Interviewer: Which surface does this nanobody cover on its target, a DUF1579 domain-containing protein from Sphingosinicellaceae? Both chains are numbered sequentially, without antibody numbering.

Target: MMRTLMAVVAAVALAGPVAAQTPQRDLAAQAAAMHKIDGLKGRWLGQGVRLNLDGTSYNFTQTMINEPHANGLLLTLEGKSLRQGPAEAFQPGSGSFAVISFDDKTGEYLLRSFGFGEMVPAKAELIAPSTFRWTAAAGPAMLRFTIDLSKPGVWNEVGERSGDGGKTWQATNKLVAYRVEER

Starting nanobody: EVQLQASGGGFVQPGGSLRLSCAASGATSSFALMGWFRQAPGKEREFVSAIWVAFEGIHYYADSVKGRFTISRDNSKNTVYLQMNSLRAEDTATYYCAWDEIRRGGGDITYWGQGTQVTVSS

Predicted complex (target, then binder):
Amino acid sequence: MMRTLMAVVAAVALAGPVAAQTPQRDLAAQAAAMHKIDGLKGRWLGQGVRLNLDGTSYNFTQTMINEPHANGLLLTLEGKSLRQGPAEAFQPGSGSFAVISFDDKTGEYLLRSFGFGEMVPAKAELIAPSTFRWTAAAGPAMLRFTIDLSKPGVWNEVGERSGDGGKTWQATNKLVAYRVEER
Amino acid sequence: EVQLQASGGGFVQPGGSLRLSCAASGATSSFALMGWFRQAPGKEREFVSAIWVAFEGIHYYADSVKGRFTISRDNSKNTVYLQMNSLRAEDTATYYCAWDEIRRGGGDITYWGQGTQVTVSS
């Protein structure tokens, strides 16, 4: 005589916080990495030249407002370029916006650029203690920007383009900017 | 709120000189472009000259005033000067000072002063 007894075990398990099942982030490592690029912070004013592929060039003035956010885990970069002389300086202009973060799992800086309804991701790196570089796709080409901050209060930037997958690079812009102190 | 006070206008004969000044008060930032515009009766306001407040090495001139006008600023004050030399009758206008403040989030604001009259007549 076989009886199937179904023992009802009422397990009232209250799941612990969902965070216990989520990969942990090392916020100290993120903050430490972001401190290494503190030289990018501040307000900057400079002049540069854009070098077109057809051999023409033009001068521009650049302003930048670069600020920490999220307790220093993020750095925002807000830029404005003025190309054709001083009348543009008193008009609403186009700008650029980017966010830099550090991914503690990959050990990489990430830059995300926003403008004209698009987000363009870039990988970034310190190639020396005071030299920061990012690289992004531009259609079939690659663009990279190298920022040398080794001279205090001076932003030396070179922008470059590669049409051959990064084998050779041609300068597309140069910028020298100076830190503007708060009053 | 930034307030601009322009001064130094007046009457001068052709070939003469004037020095305009524009003092900014109430500014909380020196991250600004400061400049001069002019307007003659029946004409549109036109650009004359501008200088970055934080960095005097970056300045601009309209073609019509290059070589005759010099813009400058003091190092410790939000005051900009326009030295106008070799004045001509066509320089006769009301001169307006402007302050264009660079702000985060694309919220730049332009402030305008009251005009100062420059009259060049024989």
């Amino acid at each position: 005589m076989m009886r199937t007894l179904m023992a009802v075990v009422a397990a009232v398990a209250l799941a612990g916080p969902v965070a216990a099942q989520t990969p942990q982030r090392d916020l100290a490592a993120q903050a430490a990495a972001m401190h290494k690029i503190d030289g990018l912070k501040g307000r900057w004013l400079g002049q540069g030249v854009r070098l077109n592929l057809d051999g023409t060039s033009y001068n521009f003035t650049q302003t930048m407002i670069n600020e920490p956010h999220a307790n220093g885990l993020l750095l925002t970069l807000e830029g404005k370029s003025l190309r054709q002389g001083p009348a543009e300086a008193f008009q609403p202009g186009s700008g650029s916006f980017a966010v830099i973060s550090f991914d503690d799992k990959t050990g990489e800086y990430l830059l995300r650029s926003f403008g004209f309804g698009e987000m363009v991701p870039a990988k970034a790196e310190l190639i020396a203690p005071s030299t920061f570089r990012w690289t992004a796709a531009a259609g079939p080409a690659m663009l990279r920007f190298t920022i040398d901050l080794s001279k205090p209060g001076v932003w030396n930037e070179v922008g470059e383009r590669s049409g051959d997958g990064g084998k050779t690079w041609q300068a597309t812009n140069k910028l020298v900017a100076y830190r503007v102190e708060e009053r | 709120e930034v307030q601009l006070q322009a001064s130094g206008g007046g009457f001068v004969q052709p070939g003469g000189s004037l020095r305009l000044s524009c003092a900014a008060s109430g500014a909380t930032s020196s991250f600004a472009l400061m400049g001069w515009f002019r307007q003659a009766p029946g004409k549109e306001r036109e650009f004359v000259s501008a200088i970055w407040v934080a960095f005097e090495g970056i300045h601009y001139y309209a073609d019509s005033v290059k070589g005759r006008f010099t813009i400058s600023r003091d190092n410790s004050k939000n005051t900009v000067y326009l030295q106008m030399n070799s004045l001509r009758a066509e320089d006769t206008a009301t001169y307006y000072c402007a302050w264009d403040e660079i702000r985060r989030g694309g919220g730049d604001i332009t402030y305008w002063g009251q005009g100062t009259q420059v009259t060049v007549s024989s």

Designer: It covers target strands bearing L45, T61, T63, I65 and the charged R43, E67, E78 and K80, along with the stretch from P86 to F90 and the tail from V180 to R183. All structures and outcomes here are computed predictions, and none is a measurement.

Interviewer: What does F31→L/F55→I do to the binder?

Designer: F31 lies against target R43, W44, T63, I65 and V180, and F55 against L45 and Y178. The modelled interface improves, making this the baseline. The smaller residues keep all those partners except W44, and binder S30 and K77 gain hydrogen bonds to the target's tail. Less bulk may allow a closer fit, though neither substitution is isolated.

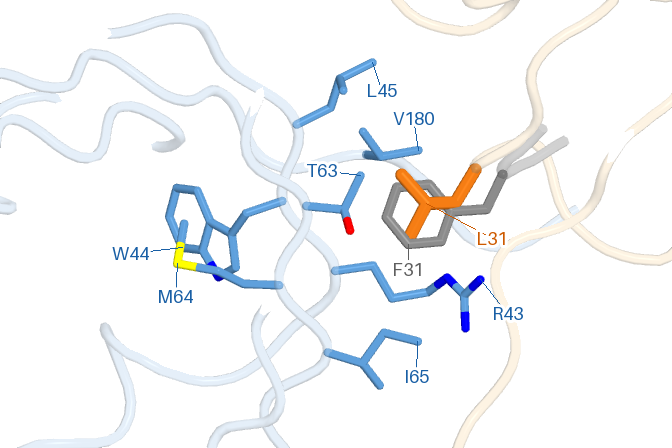
F31→L near target R43, W44 and I65, with the old side chain gray, the new orange and the target blue. In every panel, a dashed line is a polar contact in that particular model; the discussion ignores those that don't recur across predictions.

Interviewer: And S30→H/W52→V?

Designer: S30 hydrogen-bonds to the target's E181 backbone and touches R183, while W52 spans L45, T61, T63 and L82. The modelled interaction gets far weaker, and no reliable pose emerges. Valine probably cannot cover the tryptophan's patch, but histidine may share the blame.

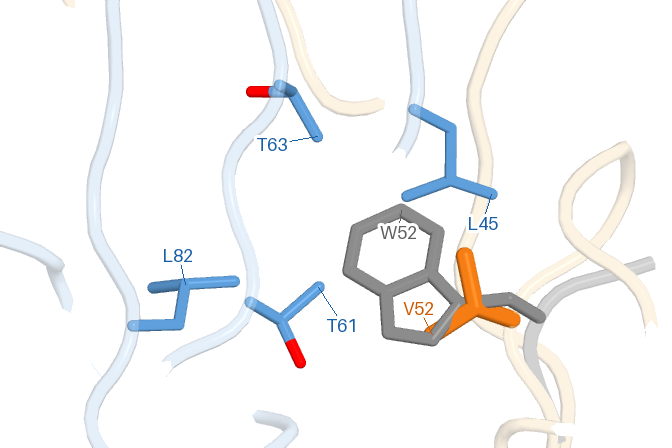
W52→V laid onto the earlier pose, beside target L45, T61, T63 and L82.

Interviewer: Binder D100 rests against target F90. What about D100→Y?

Designer: The modelled interaction gets stronger, and tyrosine is carried forward. It contacts target A89 and F90 and hydrogen-bonds to K80 and the A89 backbone. The gain could come from those contacts or from removing a charge beside an aromatic ring.

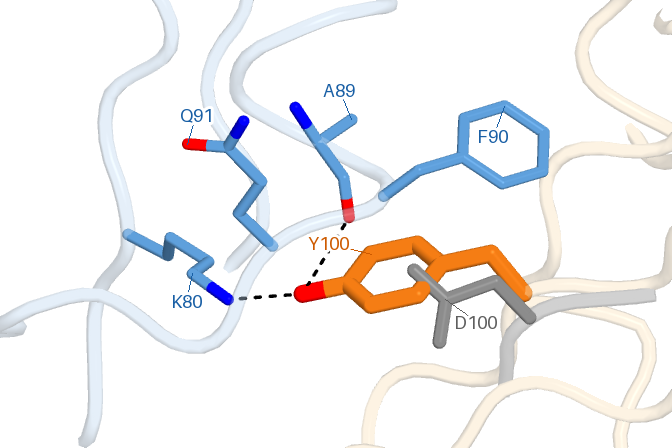
D100→Y beside target K80, A89 and F90.

Interviewer: How does T28→I/S30→R fare?

Designer: T28 grazes target E182 and R183, and S30 bonds to E181. The modelled interface is about as good as before, so the baseline stays. Both new residues reach R183, isoleucine only faintly. Three hydrogen bonds to the tail disappear, suggesting they are dispensable or compensated.

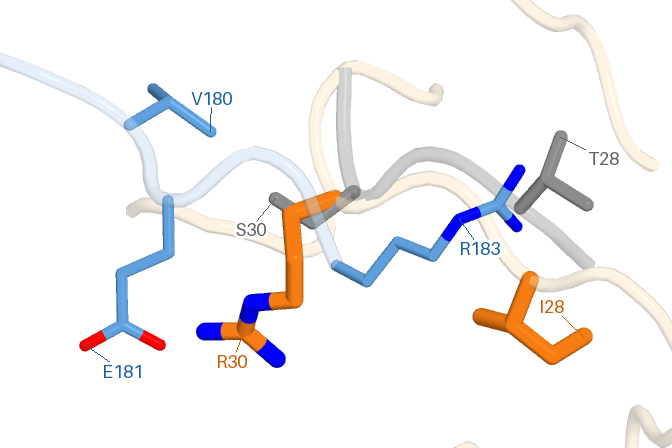
T28→I/S30→R near target V180, E181 and R183.

Interviewer: And S30→E/R104→I?

Designer: S30 holds that same E181 bond, and R104 forms a salt bridge with target E67, close to R43. Here the modelled interface deteriorates. E30 touches target R183, I104 meets I65 and E67, and binder G106 loses its backbone bond to E78. Isoleucine may suit this acidic patch poorly, although glutamate could also contribute.

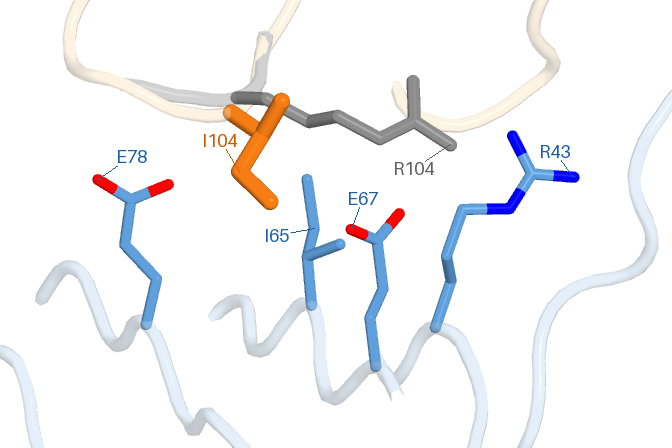
R104→I among target R43, I65, E67 and E78.

Interviewer: What if R104→F alone replaces that salt bridge?

Designer: The result is a weaker modelled interaction, even though the ring reaches target I65, E67, H69, E78 and F97. Covering two carboxylates without offering a polar partner probably costs more than the added packing returns.

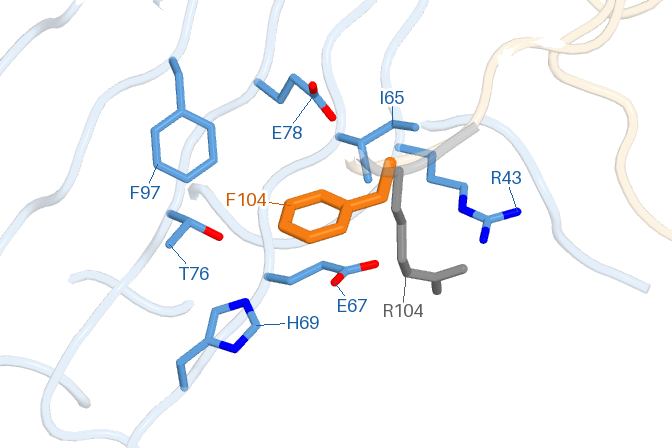
R104→F among target I65, E67, H69, E78 and F97.

Interviewer: What happens with L31→Y/V53→D?

Designer: L31 sits on target T63, I65 and V180, while V53 brushes R183. The modelled interface deteriorates. Y31 hydrogen-bonds to the target backbone at W44 and M64, and D53 pairs with R183, while binder K77 loses its bond there. The new polar contacts may not repay the cost of shedding water.

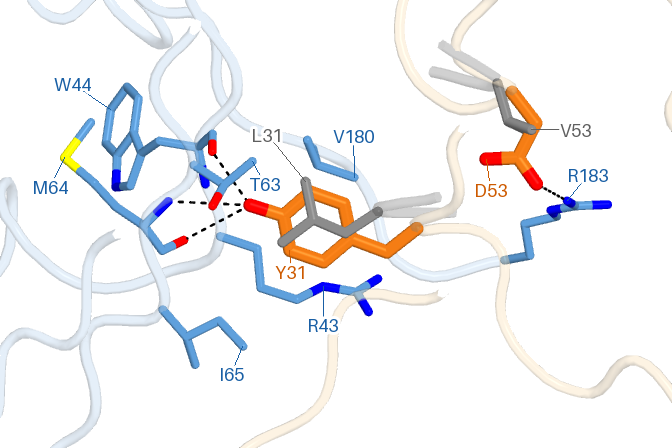
L31→Y/V53→D near target W44, M64 and R183.

Interviewer: And L31→Y/Y100→W?

Designer: L31 occupies that same patch, and Y100 bonds to target K80 and A89. The modelled interaction weakens. Y31 again bonds to the backbone; W100 keeps the A89 bond and reaches L82, but no longer bonds to K80. Three hydrogen bonds to the tail also go. Both Y31 variants fare worse, which casts suspicion on it without isolating it.

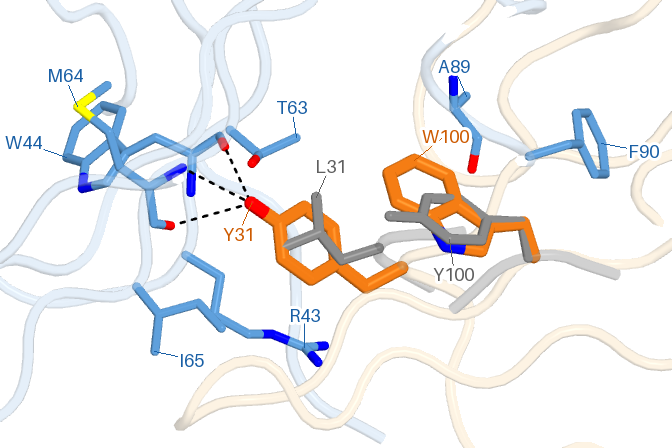
L31→Y/Y100→W near target W44, M64, A89 and F90.

Interviewer: What does Y100→A do, given tyrosine's contacts with target K80, A89 and F90?

Designer: It leaves the modelled interaction essentially unchanged, and the baseline keeps tyrosine. Alanine touches only F90. That suggests the earlier gain owes more to removing aspartate than to tyrosine's hydrogen bonds.

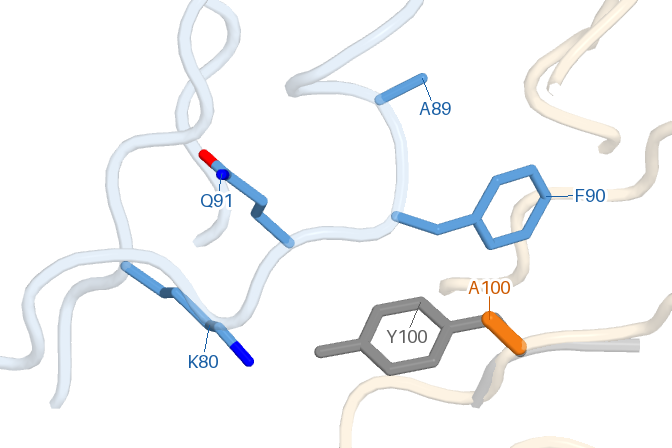
Y100→A beside target K80, A89 and F90.

Interviewer: How about S29→D/I58→K?

Designer: S29 skims target R43 and the tail, and I58 lies against L45 and Q47. The modelled interface deteriorates sharply. D29 gains a salt bridge to R43, but K58 loses L45, and two binder bonds to R183 vanish. A charge replacing hydrophobic packing is a plausible cause, though the two effects cannot be separated.

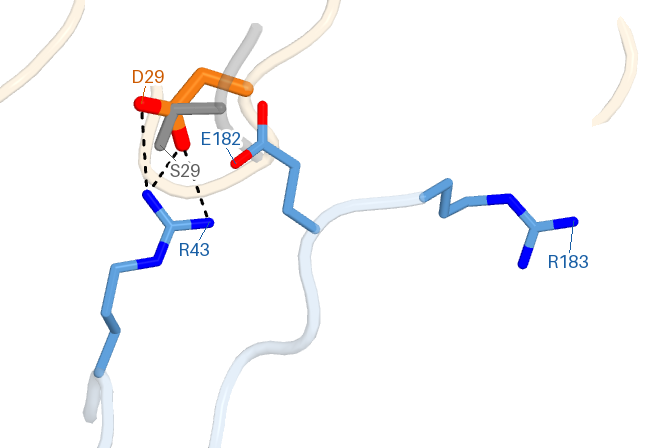
S29→D near target R43, E182 and R183.

Interviewer: And S30→H/D108→V?

Designer: S30 bonds to target E181, and D108 pairs with K80. This variant's modelled interaction is much weaker. H30 touches R183, and V108 meets A89 and F90, while binder L33 and F37 lose hold of F90. The missing salt bridge and disturbed packing may explain it, but H30 has now appeared in two large losses.

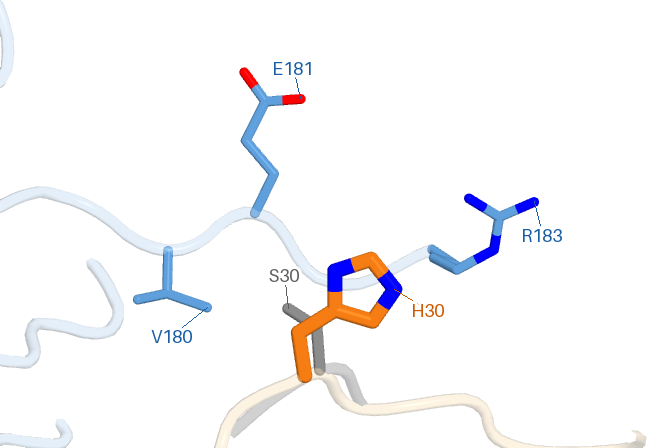
S30→H near target V180, E181 and R183.

Interviewer: What comes of A50→W/G106→N?

Designer: A50 touches target P86 and F90, and the G106 backbone bonds to E78. The modelled interface holds level, and the baseline stands. W50 keeps only P86, and N106 has no stable partner. New bonds from binder S29 and R103 to target R43 and K80 may offset the losses.

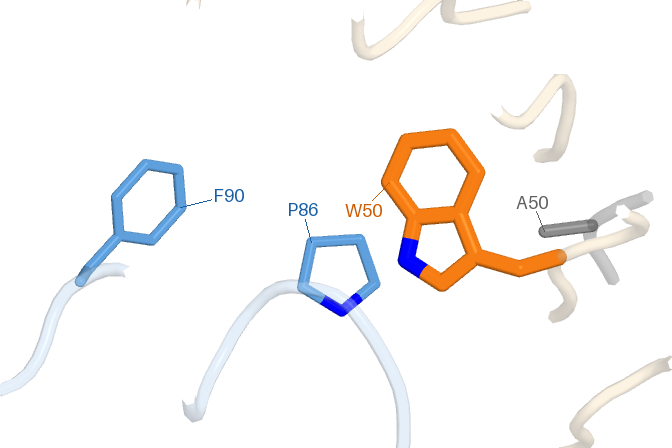
A50→W beside target P86 and F90.

Interviewer: And S30→R/I55→N?

Designer: S30 contacts target E181 and R183, and I55 rests on L45 and Y178. The modelled interface improves, so both substitutions join the baseline. R30 lies against R183 despite their like charges, and N55 only grazes L45. These contacts do not explain the gain.

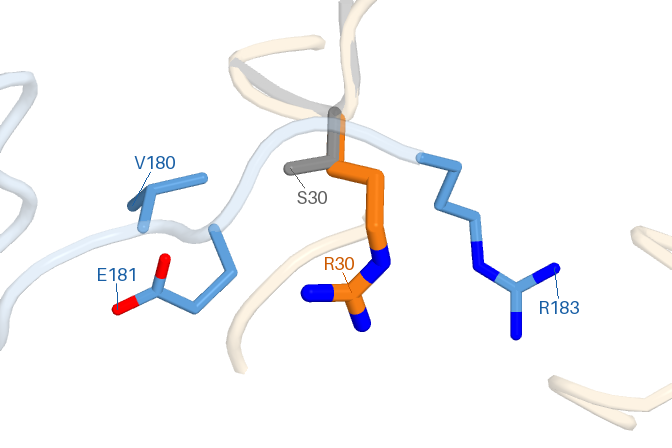
S30→R near target V180, E181 and R183.

Interviewer: What about Y100→D/R103→E?

Designer: Y100 now bonds to target K80 and the Q91 backbone and touches A89 and F90; R103 brushes I65 and E78. The modelled interaction becomes far weaker. D100 keeps only F90, E103 skims I65, and binder G106 loses its E78 bond. This fits aspartate being unfavorable at 100, and glutamate near target E78 may add repulsion.

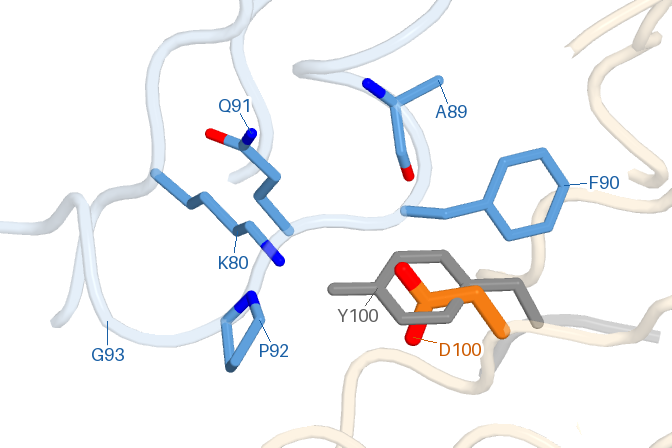
Y100→D beside target K80, A89, F90 and Q91.

Interviewer: Binder S29 lightly touches target R43 and E182. What does S29→R change?

Designer: The modelled interaction stays much the same, and serine is retained. Arginine forms a salt bridge with E182 but also approaches R43, so attraction and repulsion may cancel.

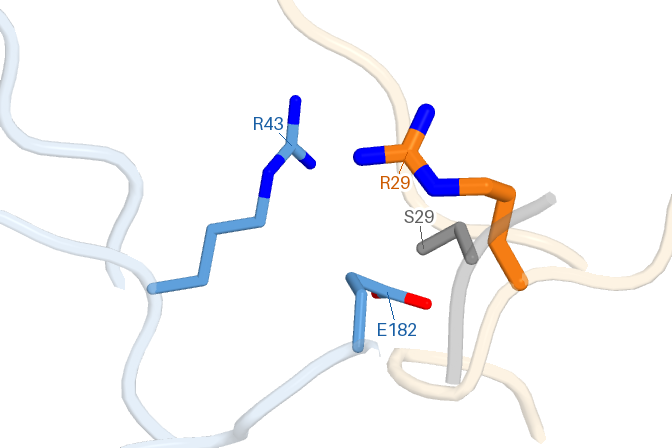
S29→R near target R43 and E182.

Interviewer: And Y100→F/R104→Q?

Designer: Y100 bonds to target K80 and Q91, while R104 touches I65 and pairs with E67. The modelled interface neither improves nor deteriorates appreciably, so the baseline remains. F100 keeps F90 and Q104 keeps I65. The salt bridge therefore looks dispensable, perhaps provided that position 104 stays polar.

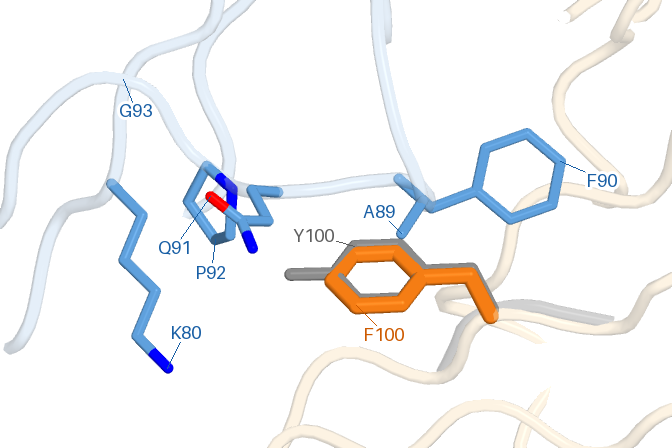
Y100→F beside target K80, A89, F90 and Q91.

Interviewer: Which design comes out best overall?

Designer: The one carrying S30→R/F31→L/F55→N/D100→Y, with a confidently predicted pose and a far stronger modelled interaction than the starting nanobody.

Its sequence: EVQLQASGGGFVQPGGSLRLSCAASGATSRLALMGWFRQAPGKEREFVSAIWVANEGIHYYADSVKGRFTISRDNSKNTVYLQMNSLRAEDTATYYCAWYEIRRGGGDITYWGQGTQVTVSS

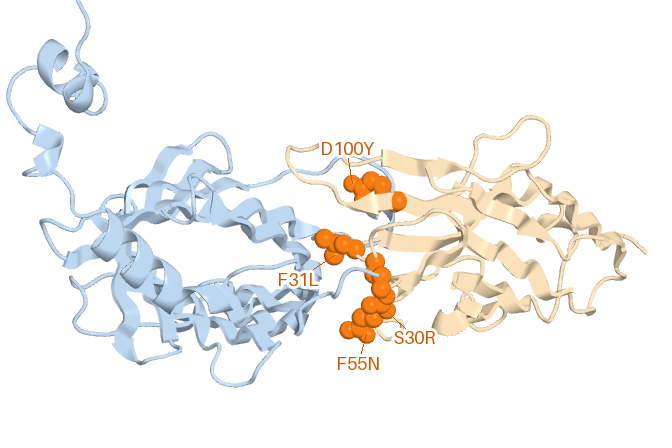
The final complex, with the target pale blue, the binder pale orange and side chains that differ from the start as orange spheres.

Interviewer: So what does this target want from a binder?

Designer: The predictions favor hydrophobic cover on the strands, with binder W52 and I58 over target L45, and L31 over T63 and I65. Binder L33, F37, A50 and A98 surround target F90, and position 100 does best uncharged there, with tyrosine, alanine and phenylalanine all tolerated.

The charged patch favors polar partners: binder D108 against target K80, the backbone around G105 against E78, and arginine or glutamine at 104. Extra bonds to the target's tail bring no dependable benefit, and R30 and N55 are supported as a pair.

The clearest things to avoid in the binder are aspartate at 100 and a hydrophobic residue at 104. On evidence from paired substitutions only, the predictions also disfavor shrinking W52, placing lysine at 58, losing the acid at 108, and introducing histidine at 30 or tyrosine at 31.